Nanobody edits against a FadR family regulator

The target was a DNA-binding FadR family transcriptional regulator from Bradyrhizobium daqingense.

Target sequence: MLDVSRTALREAIRSLEIAGIVEMRKGSRGGAFITRSGAGQVTRTFRGMLDFVSLATLLEARLMVMDAVARAACERAKSADIERLSRNVAGTIELTRQGRYEERTLKAVEFSTLLGNSTGNQVMSAILEAMASVIRRFVLIAGPHAHDPVIASRLRLIEQIKAKVPRALVRRCAVT

Starting nanobody, numbered sequentially rather than by an antibody scheme: EVQLVESGGGLVQAGGSLRLSCVASGIDLSDRIIAWYRQPPGNERDWVATIFGSFKRYADSVKGRFTVSRDNAKNTLYLQMNSLEPEDTATYYCWDYKNQIWGQGTLVTVSS

A model of the two together, with the target as the first chain:
Amino acid sequence: MLDVSRTALREAIRSLEIAGIVEMRKGSRGGAFITRSGAGQVTRTFRGMLDFVSLATLLEARLMVMDAVARAACERAKSADIERLSRNVAGTIELTRQGRYEERTLKAVEFSTLLGNSTGNQVMSAILEAMASVIRRFVLIAGPHAHDPVIASRLRLIEQIKAKVPRALVRRCAVT
Amino acid sequence: EVQLVESGGGLVQAGGSLRLSCVASGIDLSDRIIAWYRQPPGNERDWVATIFGSFKRYADSVKGRFTVSRDNAKNTLYLQMNSLEPEDTATYYCWDYKNQIWGQGTLVTVSS
């Protein structure tokens, strides 16, 4: 397994700065910050990289990332985050009732963004959104089903975040 | 065969209360997303409430007045309606998300 050195990290940040993706800010709250244009480019580049992986590999990675995100959301999510997630799921159910299945697939991408935002870490949002967007392309090719088989899992996740108890998701992943 | 049967509708005066039931057969309600909808006379079906486990969500027009609950032993979903208003007059339906199945509905009439 490769160990990432501080020198390698600095070189990576410098390369991103030269590319305009990152800017360095000075002061006590300084450091490397993603620029507005850089955030869009990182998302597009990461999404492009995901086009070269199998769906099975992507779904496995998403499950692992979701475990970390769920733990962070349990610690950091605010009432407004929980309300946004709940509203998204309610909208998903209503689109299903209306037979608007293609439009419903956008709600799944939105859920991933909202979940990432609930961690307070915009990088997690970008990662989850990119994964969800690629998965959405597979769903559109296969044809969206009449019901969304993962909606119950999303509701369970919201309840765990609300109760600040991520153990059900973590236990399932740890035991498997 | 999956069936949902609503009951408990009737005539009630404004300010009154009523409890609707949705009895399921052919499915187990304990791990199901079920919703209540209502159709006022001459209008489209409106969402009222959704339940899944401990997750419950209500339309703004009924929040604080209506409560959804479930009795797993009887495989029955309930809608407790309090502080009823004439605008609550409608046929009330339960709906199973997974199978996309409606009950036949039960009429609630709220008189002023």

All structures and binding effects here come from prediction, not measurement.

The first mutant was K98D, at a CDR3 lysine that rested against the target's His147. The predicted consequence was weaker binding than the starting design, our initial baseline. Aspartate still touched His147, so the contacts did not explain the drop.

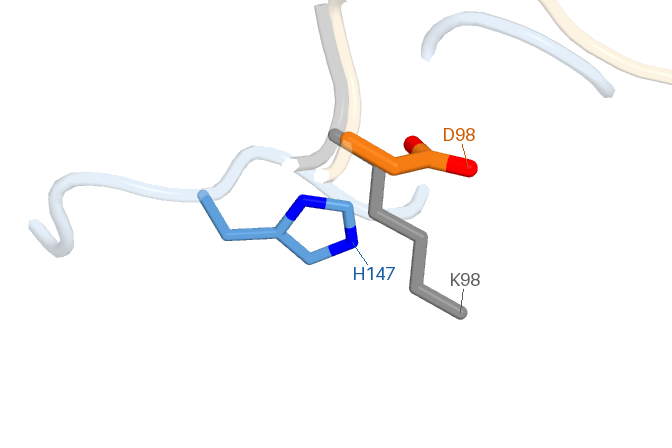
K98D beside target His147, with the old side chain gray, the new one orange and target residues blue. Dashes in these pictures mark polar contacts in a single prediction; the discussion ignores those that don't recur across predictions.

Y97T changed the neighbouring tyrosine, which lay against the target's Ile93, Thr96 and Ile151 and hydrogen-bonded to Thr96 and the Asp148 backbone. With it introduced, we saw much looser predicted binding. No reliable pose emerged. Threonine kept a hydroxyl, but probably lacked the reach and surface to replace the ring.

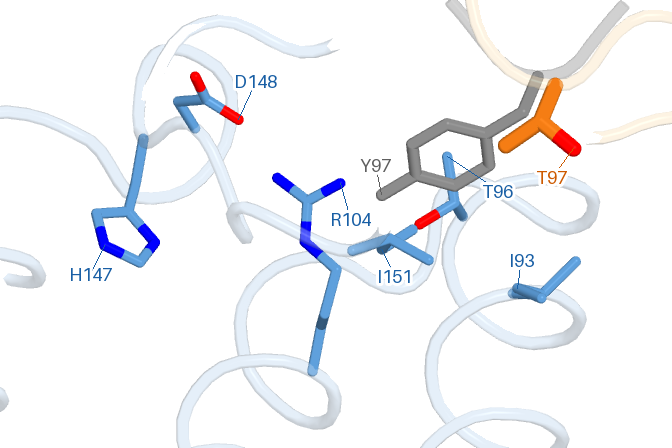
Y97T with target Ile93, Thr96, Asp148 and Ile151.

F55Y/R57E/Y97S paired another edit of Tyr97 with two in CDR2. Phe55 touched the target's Ser86, Leu155 and Glu159, while Arg57 formed a salt bridge with Glu83 and lay against Ser86 and the like-charged Arg87. This mutant's predicted affinity was far lower than the baseline's. Its placement was uncertain, and although losing the Tyr97 ring was a plausible cause, the edits could not be separated.

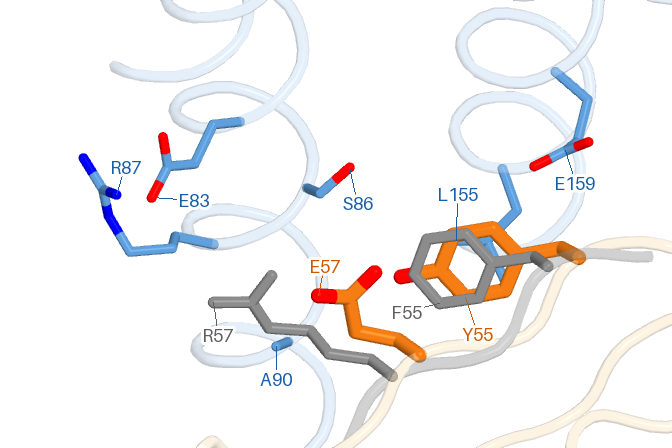
F55Y and R57E with target Glu83, Ser86, Arg87, Leu155 and Glu159.

I33F enlarged a CDR1 residue nestled against the target's Ile151, Ala152 and Leu155. Under this edit, computed affinity went down sharply. There was no dependable pose. The patch was hydrophobic, but may have had too little room for a rigid ring.

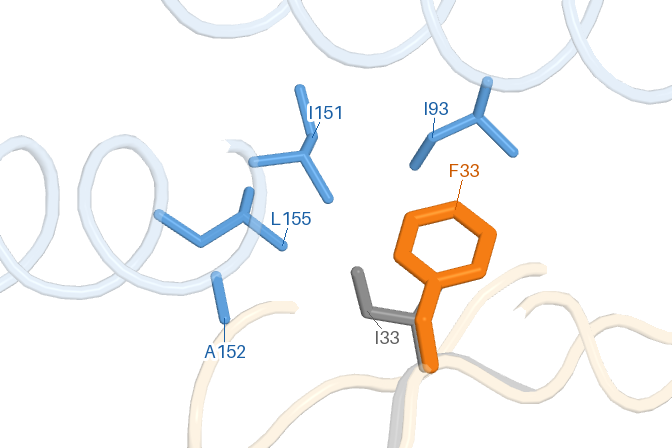
I33F laid onto the earlier design's pose, with target Ile151, Ala152 and Leu155.

I34L/R57Y/K98D changed Ile34 in CDR1, which had no steady target contact, along with Arg57 by the target's Glu83 and Arg87, and Lys98 by His147. With these in place, the baseline was outperformed in the prediction, and all three were carried forward.

Tyr57 hydrogen-bonded to Glu83 and packed along Glu83, Ser86, Arg87 and Ala90. Asp98 hydrogen-bonded to His147, and Leu34 made no steady contact. Elsewhere, the binder's Phe55 reached Ile158 and its Lys63 formed a salt bridge with Glu83, while Tyr97 lost its hydrogen bond to Thr96. Tyrosine plausibly suited this helix by engaging the acid without putting a positive charge beside Arg87. Still, no edit could take sole credit, and K98D alone had been unfavorable.

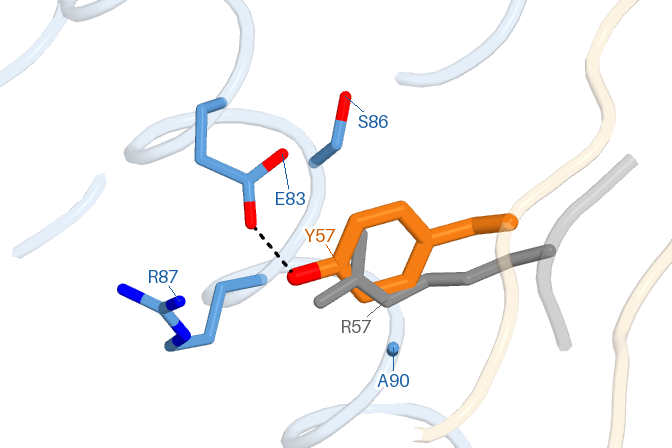
R57Y with target Glu83, Ser86, Arg87 and Ala90.

Y57H/Y97R/D98Y replaced the binder's hydrogen-bond partners for Glu83, the Asp148 backbone and His147, respectively. The modelled consequence was greatly weakened binding. No convincing complex formed in the model. Arginine may have fitted poorly where Tyr97 had covered Ile151, but any of the edits could have contributed.

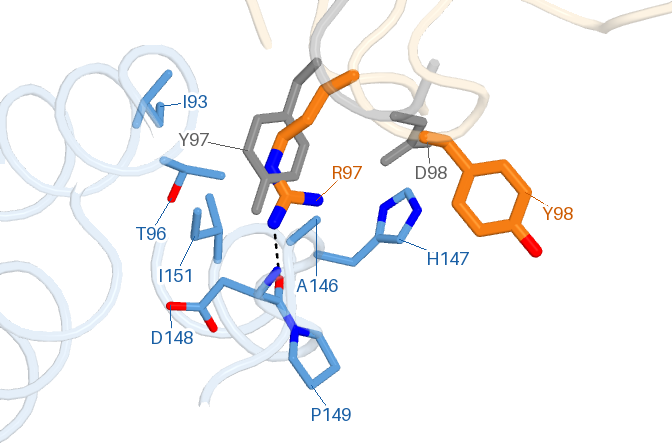
Y97R and D98Y with target Thr96, His147, Asp148 and Ile151.

W95F trimmed the CDR3 tryptophan lying against the target's Ile93 and Arg97. When we introduced it, predicted binding became far looser. The pose was unresolved, suggesting that aromatic character was not enough and that the broader indole was needed to cover both residues.

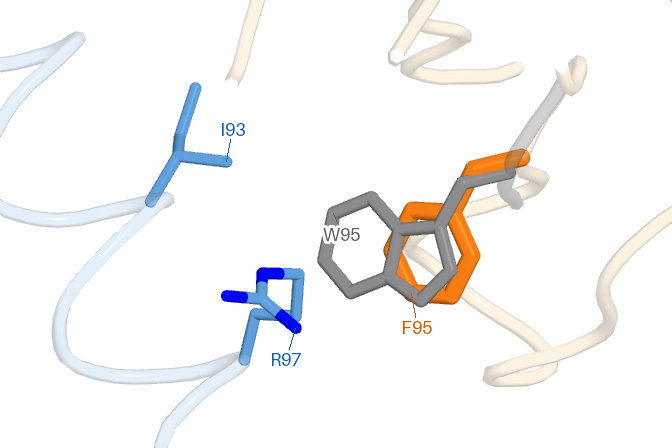
W95F with target Ile93 and Arg97.

Y57H was then tried alone, removing the tyrosine that spanned the target's Glu83, Ser86, Arg87 and Ala90. Against the baseline, its computed affinity was much lower. Histidine kept Ser86 and Arg87 but lost Ala90 and all contact with Glu83. The shorter side chain probably could not pack and reach the carboxylate at once.

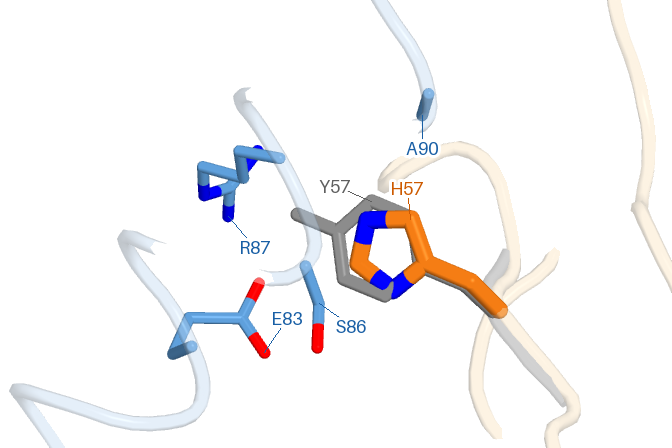
Y57H with target Glu83, Ser86, Arg87 and Ala90.

I33F/F55H/W95Y altered three hydrophobic binder residues: Ile33 against Ile151, Ala152 and Leu155; Phe55 against Ser86, Leu155, Ile158 and Glu159; and Trp95 against Ile93 and Arg97. Under this combination, expected affinity fell steeply. The model gave no trustworthy arrangement. I33F had already been damaging alone, so this said little about the other two edits.

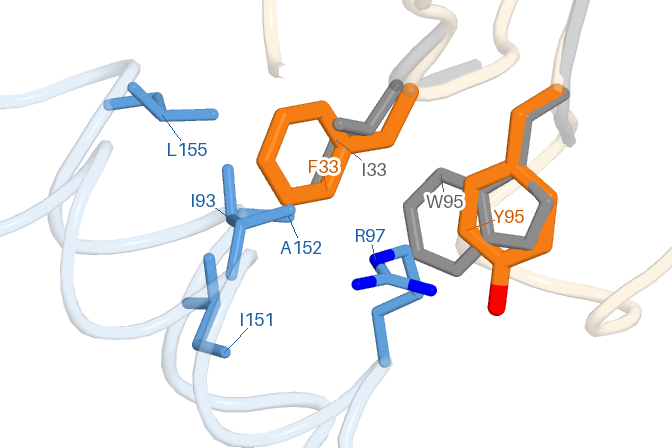
I33F and W95Y laid onto the earlier design's pose, with target Ile93, Arg97, Ile151, Ala152 and Leu155.

L34I/Y57E/D98K put an acid in place of Tyr57, the partner of the target's Glu83, and reverted both the noncontacting Leu34 and Asp98, which bonded to His147. The baseline remained by far the better predicted binder. Glu57 touched only Ser86, and neither Lys98 nor Ile34 held a steady contact. Glutamate might have seemed a match for Arg87, but no salt bridge appeared, perhaps because Glu83 repelled it. The reversions made blame hard to assign.

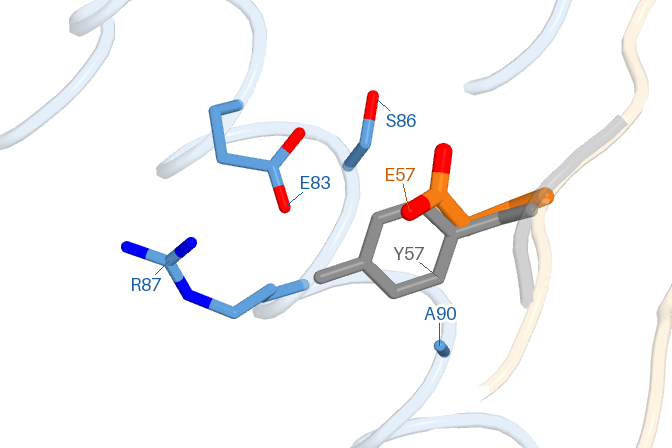
Y57E with target Glu83, Ser86, Arg87 and Ala90.

Y97D removed the ring that now lay against the target's Thr96, His147 and Ile151 and bonded to the Asp148 backbone. The consequence was severely weakened binding in the prediction. No pose could be assigned with confidence. Like threonine, aspartate was probably too short, and it also brought a charge to a partly nonpolar surface.

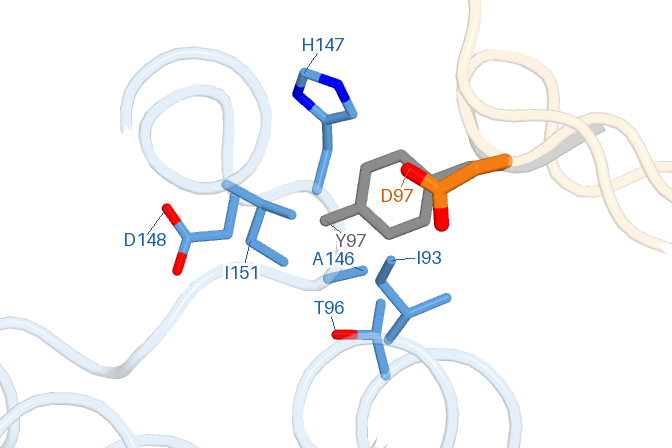
Y97D laid onto the earlier design's pose, with target Thr96, His147, Asp148 and Ile151.

Q100Y changed a CDR3 glutamine that only grazed the target's Thr96. Introducing it gave looser modelled binding. Yet Tyr100 packed against Thr96 and hydrogen-bonded to the Ala146 backbone. These contacts did not account for the loss, a reminder that adding interactions need not improve a design.

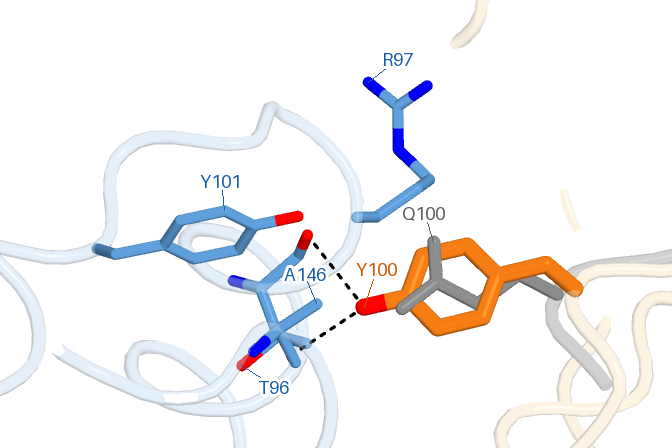
Q100Y with target Thr96, Arg97, Tyr101 and Ala146.

Y57A cut back the tyrosine covering the target's helix from Glu83 to Ala90 to a methyl side chain. Predicted affinity was far lower than the baseline's. The binder had no well-defined position. Together with histidine, this suggested that the site depended on tyrosine's ring and well-placed hydroxyl, and that merely avoiding a positive charge was insufficient.

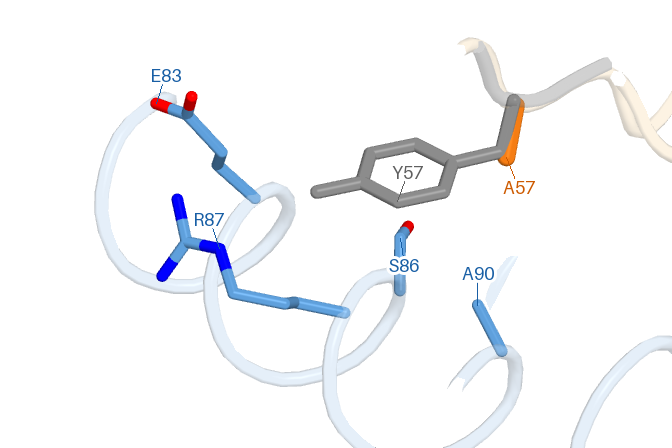
Y57A with target Glu83, Ser86, Arg87 and Ala90.

N99L replaced a CDR3 asparagine with no lasting target contact. Under this edit, predicted affinity went up, and Leu99 joined the baseline. Leucine made no lasting contact either, so the interface offered no explanation. An effect on the shape of the loop carrying Tyr97 and Asp98 was possible, but unproven.

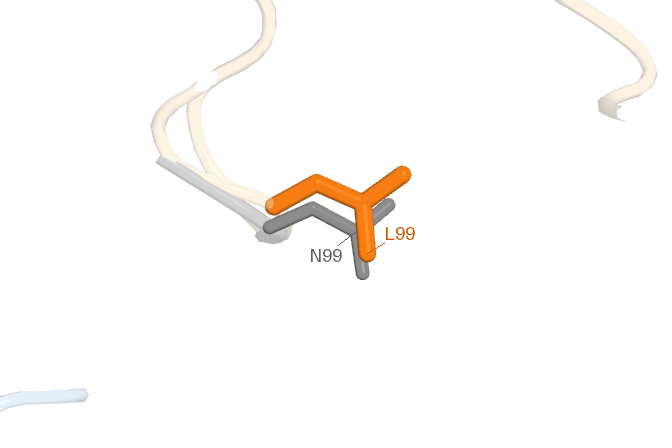
N99L, with no target residue close enough to be drawn.

F55I swapped the ring resting on the target's Ser86, Leu155 and Ile158 for a branched aliphatic side chain. The baseline came out as much the stronger binder in the model. Ile55 touched Leu155, Ile158 and Glu159 but lost Ser86. The binder's Tyr57 also let go of Glu83 and Arg87, hydrogen bond included, although Tyr97 regained its bond to Thr96. Phenylalanine probably bridged the two target helices and helped keep Tyr57 seated.

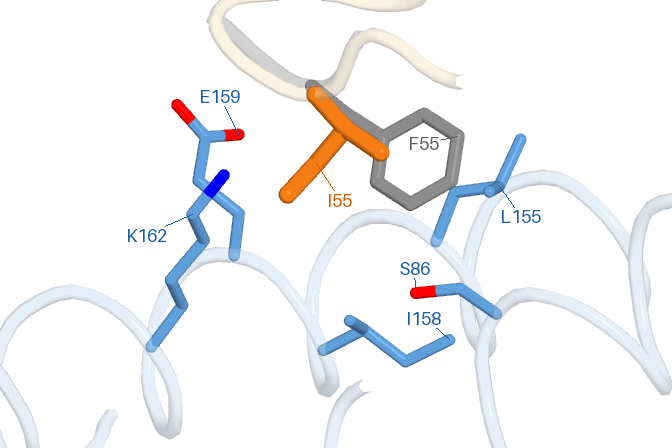
F55I with target Ser86, Leu155, Ile158 and Glu159.

F52V shrank the CDR2 phenylalanine lying over the target's Ala152, Leu155 and Arg156. With valine there, we saw much looser computed binding. No credible pose remained. Valine was hydrophobic too, but likely too small to cover that stretch of helix.

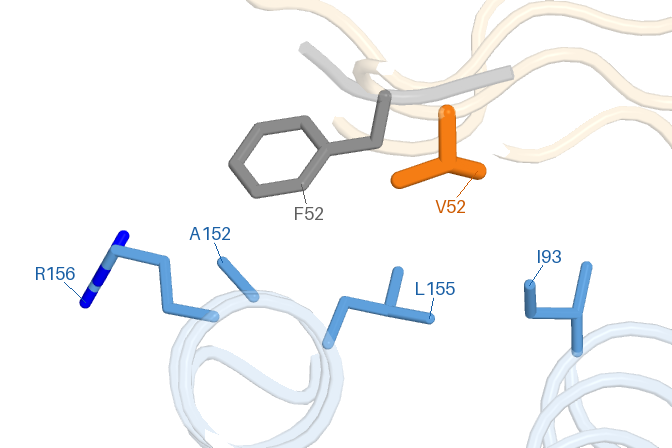
F52V with target Ala152, Leu155 and Arg156.

G53E added a side chain at a CDR2 glycine that just brushed the target's Glu159. This mutant's predicted affinity was higher than the baseline's, and the edit was kept. Glu53 packed against the target's Arg156 and formed a salt bridge with it. The gain probably came from supplying a complementary charge while leaving the neighbouring Phe52 in place.

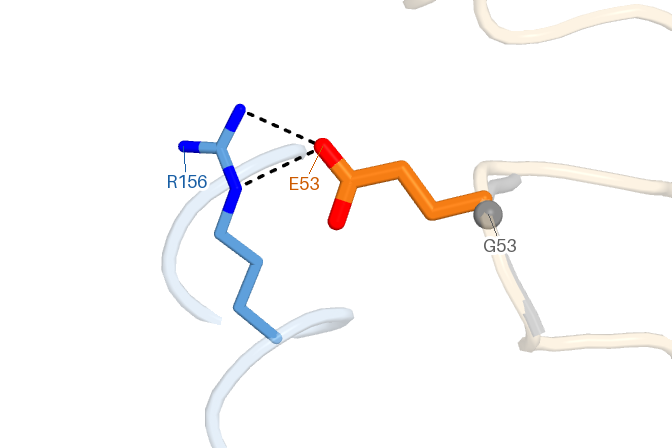
G53E with target Arg156.

The best design overall carried I34L/G53E/R57Y/K98D/N99L. It had a confidently modelled interface and was predicted to bind far better than the starting nanobody.

Final sequence: EVQLVESGGGLVQAGGSLRLSCVASGIDLSDRILAWYRQPPGNERDWVATIFESFKYYADSVKGRFTVSRDNAKNTLYLQMNSLEPEDTATYYCWDYDLQIWGQGTLVTVSS

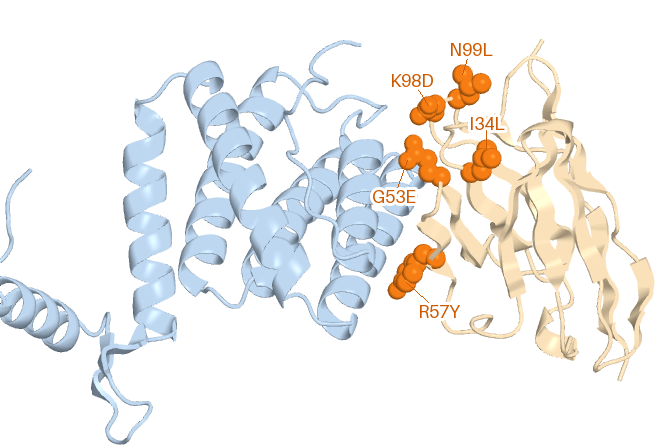
The whole final complex, with the target pale blue, the binder pale orange and side chains that differ from the start as orange spheres.

For this target, the predictions favored an aromatic core of particular shapes. The binder's Phe52 covered Ala152, Leu155 and Arg156, Phe55 reached from Ser86 to Leu155 and Ile158, and Trp95 lay on Ile93 and Arg97. Tyrosines suited positions 57 and 97, where a ring could pack while the residue hydrogen-bonded to Glu83 or the Asp148 backbone. Position 33, against Leu155, preferred isoleucine to a bulkier ring.

Around that core, the predictions favored glutamate at binder position 53, facing Arg156. Asp98 bonded to His147, but was supported only in combination with Leu34 and Tyr57, and leucine at 99 helped for unclear reasons. The final model also paired the binder's Tyr37 with Glu94, Ser54 with Glu159, Asp60 with Arg87 and Lys63 with Glu83, though none was tested by an edit. The changes to avoid, by these predictions, were shrinking the aromatics at 52, 55, 57, 95 or 97, putting an acid at 97 and probably at 57, and introducing phenylalanine at 33 or tyrosine at 100.